# Side-chain replacements in a nanobody directed at a halobacterial rhodanese domain

The starting design was a nanobody (VHH) modelled against a rhodanese domain-containing protein from Halobacteria.

Target sequence: MSSIGPGRLDDRRAAEDVFVLDIRPADAYRDGHIEGSHNAPVYDDLREGEVEALDPHLDELPEDGEIVTVCKAGVVARSATNHLESAGYDATTLTGGYAGWRQYERNTVLYRLAAFARRVLP

Starting nanobody: EVQLVESGGGLVQPGGSLRLSCAASGVTTSNSVMGWFRQAPGKGREFVATHVIRDGESRTNYADSVKGRFTISRDNAGNSVYLQMNSLRAEDTAVYYCLFARLRVDDGGRSYRYWGQGTQVTVSS

A model of the two together, with the target as the first chain:
């Protein structure tokens, strides 16, 4: 079962050749999510092993292209990835989930701020 | 060109059995999925069972509603799949669609999905 890190996901998003599926509860998604991602709020069902909760959402997915699954920390999303692959989709899991993505974003922002500061602070 | 040929549907009494077959041609069977989804009138297409080949290993997956009653198998060449349906119930009545899907491999090869035309399974109450 494959996984993808946040840096590579960000590159794939810039190329517009990936679909991000966020399985977290709707309130967690509303509080913060990867821009452009789609919410299928089945986290509690998947945690309990009820993978069929994804079935009503399959019609919401693109027929082609890579689907990246996202949960809070990247563990429950593996069940979603496995089920999507079993249904014939090209799926992978975001390593570290939304938490890992948030850390990636903070590091990228800090890098950009440091680079900008070097240009304007002789 | 990918072609899927389904067979084995029909009318059966509750508690009865049917065996569905699906043969794919024009496909590469390594890193692929074959199986069935079903669609009852007025409902969306529902996952039933699949057989996945990935990196030389295989696994099967079943919807909860069919576990213990349905058994999926795939021939050694991997281009034909069979669904043995036992202890059939009225709620199993649907059009059963065969799926073939090619999974993406690390070299950037394209994934794709193909559906059969469907075969009717009717379980009379």
């Amino acid at each position: 079962m494959s996984s993808i890190g946040p840096g590579r996901l960000d590159d794939r998003r810039a190329a517009e050749d990936v679909f991000v599926l966020d399985i977290r509860p709707a309130d967690a998604y509303r509080d913060g999510h990867i821009e452009g991602s789609h919410n299928a709020p089945v986290y509690d069902d998947l945690r309990e092993g009820e993978v069929e909760a994804l079935d009503p959402h399959l019609d919401e997915l693109p027929e082609d292209g890579e689907i990246v699954t996202v949960c809070k920390a990247g563990v429950v999303a593996r069940s979603a990835t496995n089920h999507l692959e079993s249904a014939g989709y090209d799926a992978t899991t975001l390593t570290g989930g939304y938490a890992g993505w948030r850390q990636y974003e903070r590091n990228t922002v800090l890098y950009r701020l440091a680079a900008f500061a070097r240009r304007v602070l002789p | 060109e990918v072609q899927l040929v389904e067979s084995g549907g029909g009318l059966v009494q509750p508690g009865g059995s049917l065996r569905l077959s699906c043969a794919a041609s024009g496909v590469t069977t390594s890193n692929s999925v074959m199986g069935w989804f079903r669609q009852a009138p007025g409902k969306g297409r529902e996952f039933v069972a699949t057989h996945v080949i990935r990196d030389g290993e295989s696994r099967t997956n079943y919807a909860d509603s069919v576990k213990g009653r349905f058994t999926i198998s795939r021939d050694n060449a991997g281009n034909s799949v069979y669904l043995q349906m036992n202890s059939l119930r009225a709620e199993d009545t649907a059009v059963y669609y065969c799926l073939f899907a090619r999974l993406r491999v690390d070299d950037g090869g394209r994934s794709y999905r193909y559906w059969g035309q469907g075969t009717q399974v009717t379980v009379s109450s």

All structures and changes in binding described here were predicted by computation, not observed in experiments. Residues are numbered sequentially along each chain, without an antibody numbering scheme.

The nanobody sat over the end of a target helix and the loop following it. From CDR2, Arg54 and Arg59 formed salt bridges with target Glu85, while Thr50 and Val52 met target Ser86. Val33 of CDR1 and Ala101 of CDR3 lay against target Gly88, and Arg104 and Ser111 of CDR3 reached target Asp90. Each mutant was made from, and compared with, the best design so far, termed the template.

1. The mutant with glutamine in place of Leu103 in CDR3 was predicted to bind on par with the template. Leucine had grazed target Glu85, Gly88 and Tyr89, whereas glutamine hydrogen-bonded to Glu85. The pose shifted and binder Arg104 lost its packing against target Asp90, perhaps offsetting the new bond. Leucine was retained.

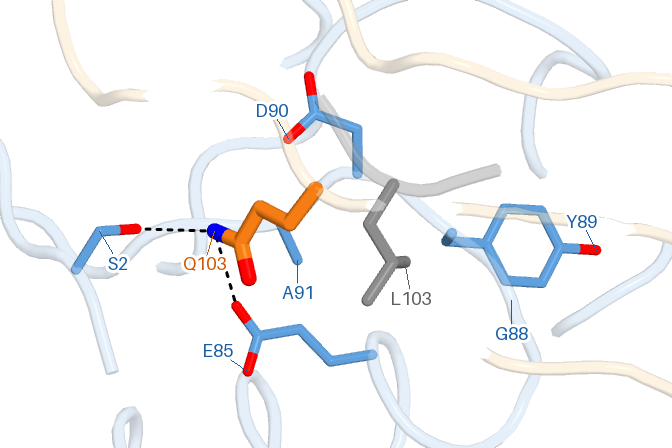
Glutamine (new side chain, orange) in place of Leu103 (old side chain, gray), with target residues in blue, including Glu85, Gly88 and Tyr89. These views use one predicted model apiece and draw its polar contacts as dashes; the text follows the consensus of the predictions, so the two can differ.

2. With alanine in place of Val33, affinity was expected to fall sharply. Valine had rested against target Gly88, and the mutant could not be placed reliably. Glycine leaves its backbone exposed, and alanine may have been too short to cover it.

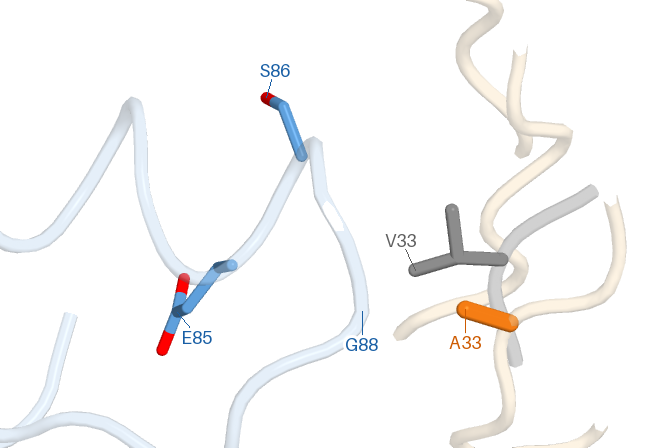
Alanine in place of Val33, with target Glu85, Ser86 and Gly88.

3. The predicted change in binding for leucine in place of Arg104 was a decrease. Arginine had lain against target Asp90 and formed a salt bridge with it. No dependable pose emerged for the mutant, but leucine cannot pair with a carboxylate, which plausibly explained the loss.

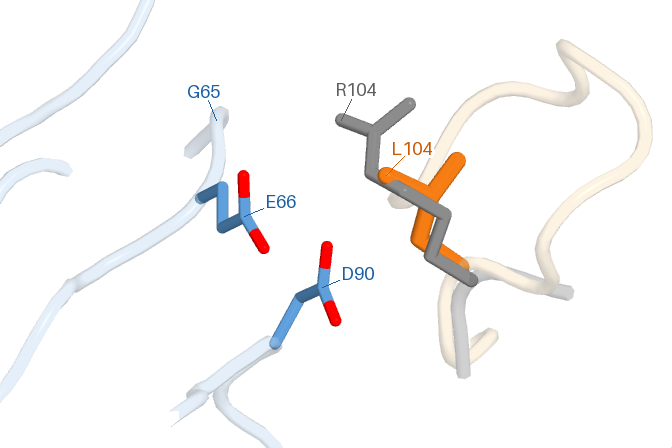
Leucine in place of Arg104, with target Gly65, Glu66 and Asp90.

4. When isoleucine in place of Val52 was assessed, modelled binding was stronger than the template's. Valine had packed against target Ser86, while isoleucine lightly touched both Glu85 and Ser86. Its extra carbon may have extended its reach along the helix, although such faint contacts hardly explained the gain. This mutant became the template.

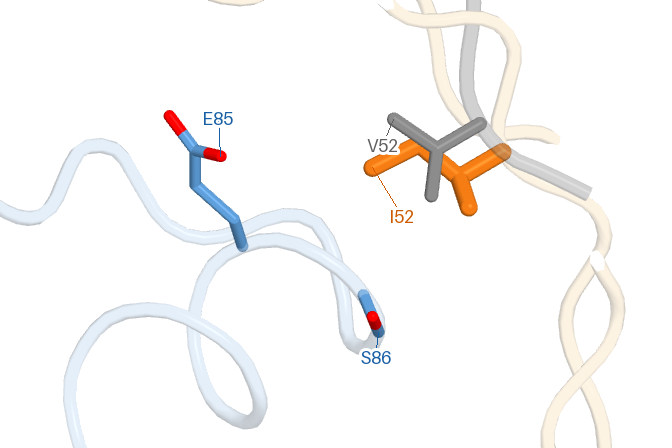
Isoleucine in place of Val52, with target Glu85 and Ser86.

5. With aspartate in place of Leu103, affinity was predicted to drop steeply. Leucine had brushed target Glu85 and Tyr89, and the mutant had no reliable pose. Since neutral glutamine had been tolerated here, repulsion from the target's Glu85 was a likelier cause than polarity alone.

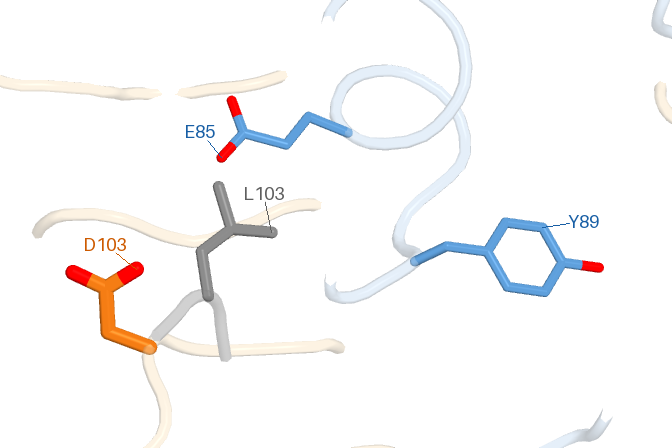
Aspartate in place of Leu103, overlaid on the template's pose, with target Glu85 and Tyr89.

6. For methionine in place of Arg54, the computed result was weaker binding. The salt bridge to target Glu85 disappeared, and the uncharged methionine found no lasting partner. Binder Arg104 also lost its bridge to target Asp90. A hydrogen bond gained between framework Asn61 and target Ser86 apparently did not compensate.

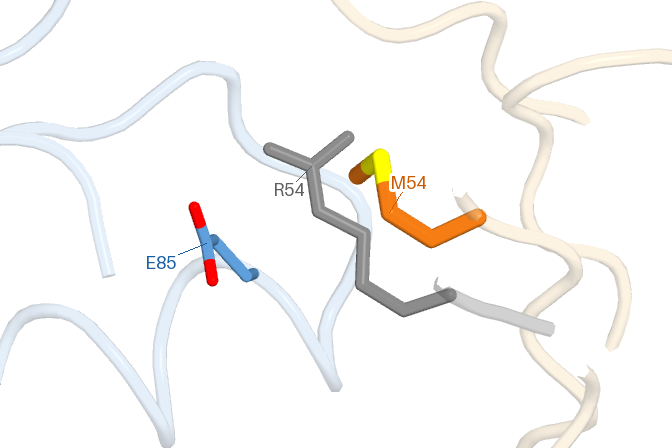
Methionine in place of Arg54, with target Glu85.

7. The mutant combining glutamine in place of Leu103 with glycine in place of Ser111 was predicted to bind more weakly than the template. Glutamine made no stable contact. Serine had hydrogen-bonded to and packed against target Asp90, which glycine only skimmed. Loss of the hydroxyl was a reasonable suspect, but the glycine replacement was not tested alone.

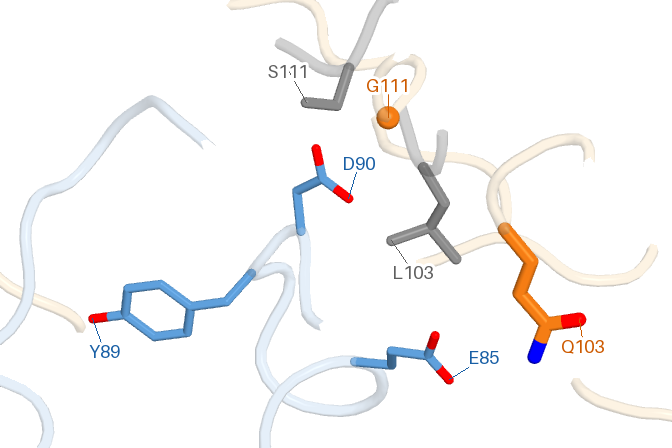
Glutamine in place of Leu103 and glycine in place of Ser111, with target Glu85, Tyr89 and Asp90.

8. Given asparagine in place of Thr50 and isoleucine in place of Leu103, affinity was expected to decrease greatly. Threonine had hydrogen-bonded to the backbone of target Ser86, and leucine had lightly touched target Glu85 and Tyr89. The mutant's placement was uncertain. Asparagine may have missed the backbone bond, though the effects of the two replacements could not be separated.

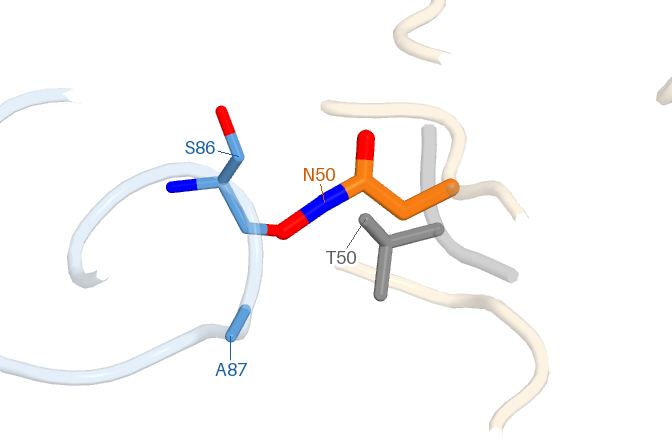
Asparagine in place of Thr50, with target Ser86 and Ala87.

9. The predicted change in binding for serine in place of Gly108 in CDR3 was an increase. Neither residue held a contact with the target, but binder Leu103 now packed against target Glu85. Serine allows less backbone freedom than glycine and may have helped indirectly by shaping the loop. The replacement was carried forward.

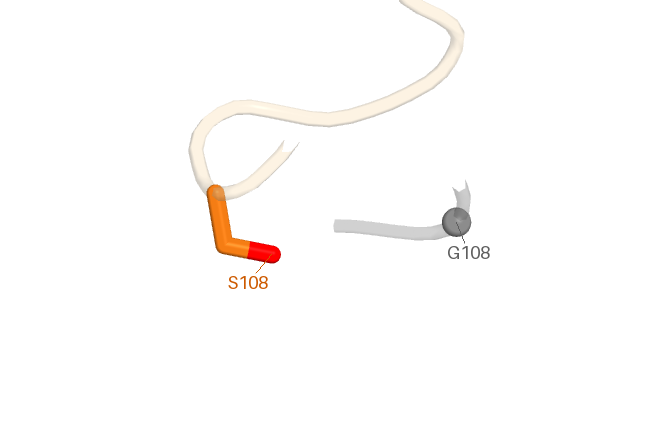
Serine in place of Gly108, with the earlier binder overlaid on the new pose and no target residue near enough to draw.

10. A reversion, valine in place of Ile52, was assessed, and its modelled binding was weaker than the template's. Isoleucine by now packed against both Glu85 and Ser86 of the target, whereas valine reached only Ser86. The pose moved, and binder Val33 lost its packing against target Gly88. This agreed with the fourth mutant in favoring the larger side chain.

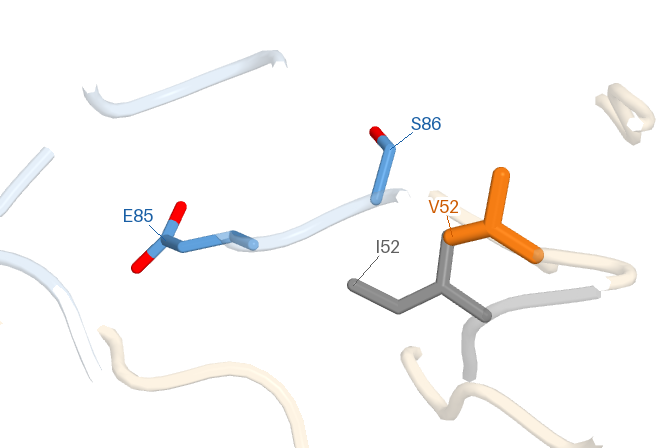
Valine in place of Ile52, with target Glu85 and Ser86.

11. With glutamine in place of Leu99, at the base of CDR3, affinity was expected to fall markedly. Both residues only grazed target Ala87 and Gly88, and some packing was gained elsewhere, so the contacts did not explain the result. Leucine may have supported the nanobody's own structure in a way that a polar amide could not.

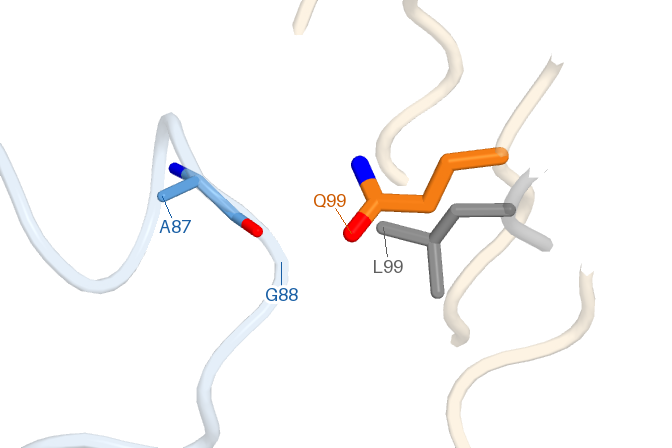
Glutamine in place of Leu99, with target Ala87 and Gly88.

12. For serine in place of Leu99, the computed change was a large loss of binding. No trustworthy pose was available to compare with leucine's faint contacts at target Ala87 and Gly88. Two polar residues of different sizes had now fared poorly, suggesting a need for hydrophobic bulk.

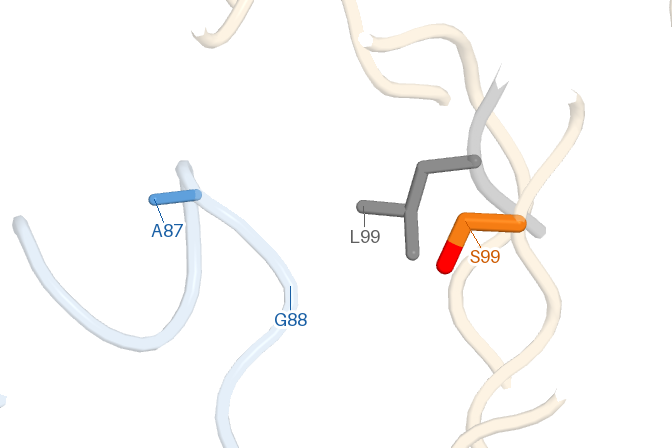
Serine in place of Leu99, with target Ala87 and Gly88.

13. The mutant with threonine in place of both Ala101 and Ser111 was predicted to bind more strongly than the template. Thr101 kept alanine's packing against target Gly88, hydrogen-bonded to that residue's backbone and reached target Asp90. Where Ser111 had simply rested against that aspartate in the template, Thr111 also hydrogen-bonded to it and made a backbone-to-backbone bond with target Gly65. Elsewhere, binder Arg59 gained a salt bridge to target Glu85. Threonine offers a hydroxyl and a methyl group in little space, which probably suited this exposed loop, although neither replacement could be credited alone. Both entered the template.

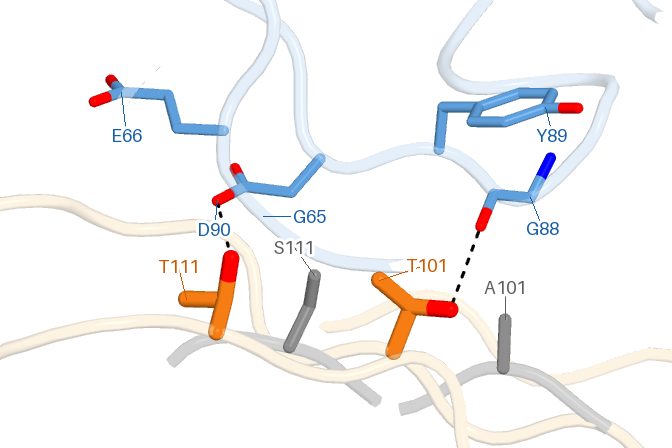
Threonine in place of Ala101 and of Ser111, with target residues including Gly65, Gly88 and Asp90.

14. With glutamate in place of Asp55 in CDR2 and glutamine in place of Thr111, affinity was expected to decline sharply. Aspartate had hydrogen-bonded to the backbone of target Met1, while glutamate held no contact. Glutamine preserved the backbone bond to target Gly65 and the packing against target Asp90, but lost the hydrogen bond to the latter. Either longer side chain may have overshot its partner.

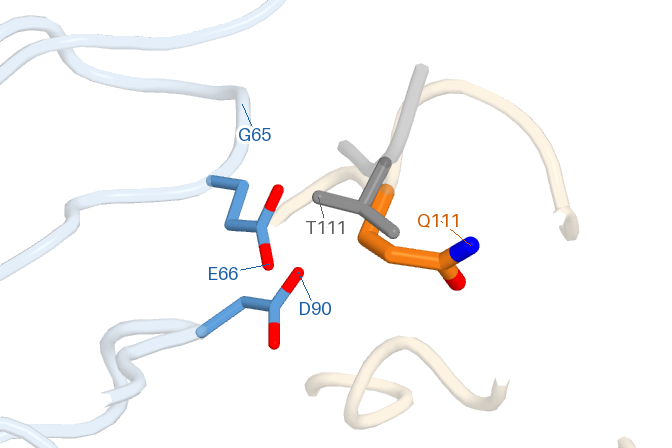
Glutamine in place of Thr111, with target Gly65, Glu66 and Asp90.

15. The predicted effect of histidine in place of Thr50 was a large decrease in binding. Threonine had fitted against target Ser86 and bonded to its backbone. The mutant could not be positioned with confidence, possibly because an imidazole ring was too bulky so near the helix.

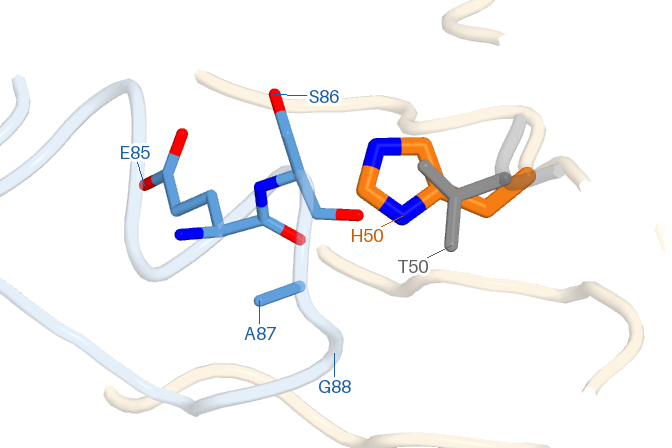
Histidine in place of Thr50, overlaid on the template's pose, with target Glu85 through Gly88.

16. When isoleucine in place of Thr50 was assessed together with tyrosine in place of Arg110 in CDR3, modelled binding was far weaker than the template's. No reliable pose resulted. Isoleucine lacked the hydroxyl with which threonine could bond to target Ser86. Arginine had lain along target Asp64 and Gly65, bonding to the former's backbone, a fit that a rigid ring might not reproduce. Either replacement could have been responsible.

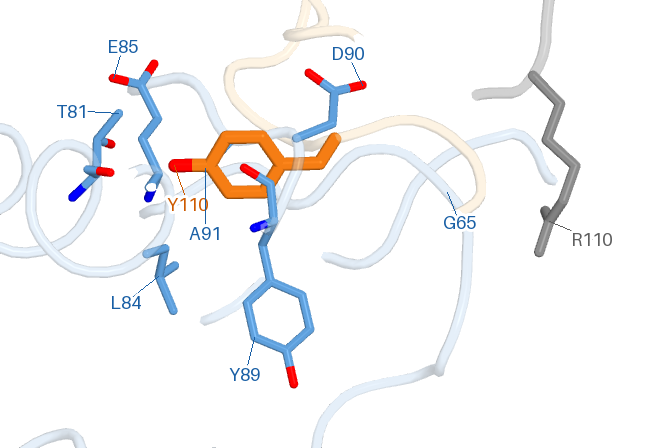
Tyrosine in place of Arg110, overlaid on the template's pose, with target residues including Gly65, Tyr89 and Asp90.

17. With serine in place of Val33, affinity was predicted to decrease greatly. Valine by now only brushed target Glu85 and Gly88, yet the mutant had no dependable pose. Together with the alanine result, this suggested that valine's nonpolar bulk mattered, perhaps by bracing the neighboring binder loops.

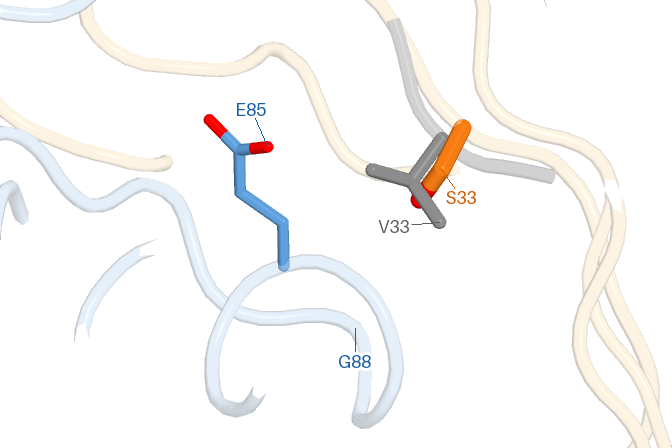
Serine in place of Val33, overlaid on the template's pose, with target Glu85 and Gly88.

The best design overall was the thirteenth mutant, carrying isoleucine in place of Val52, serine in place of Gly108, and threonine in place of both Ala101 and Ser111. It was predicted to bind far better than the starting design, and its interface was modelled with confidence.

Final nanobody: EVQLVESGGGLVQPGGSLRLSCAASGVTTSNSVMGWFRQAPGKGREFVATHIIRDGESRTNYADSVKGRFTISRDNAGNSVYLQMNSLRAEDTAVYYCLFTRLRVDDSGRTYRYWGQGTQVTVSS

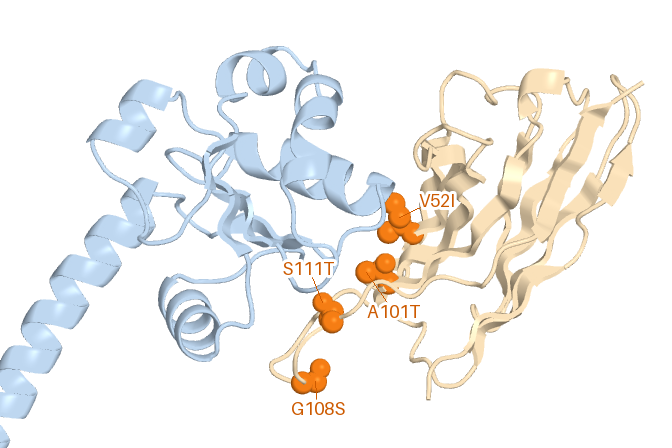
The final complex, with the target in pale blue, the binder in pale orange and side chains that differ from the start as orange spheres.

The predictions favored a binder that fitted closely around target residues Glu85 to Asp90 and met the acidic surface with arginines. In the final model, binder Arg54 and Arg59 paired with target Glu85, binder Arg104 with target Asp17 and Glu66, and binder Arg113 with target Glu63. Compact hydrogen-bonding threonines were favored at binder position 50 and, as a pair, at 101 and 111. So were isoleucine at 52, valine at 33, leucine at 99 and serine at 108, the last three despite modest or absent target contact. The predictions argued against nonpolar replacements for Arg54 or Arg104, a negative charge at 103, smaller residues at 33, polar residues at 99 and a bulky ring at 50. Glycine or glutamine at 111 also appeared unfavorable, though only on the evidence of double mutants.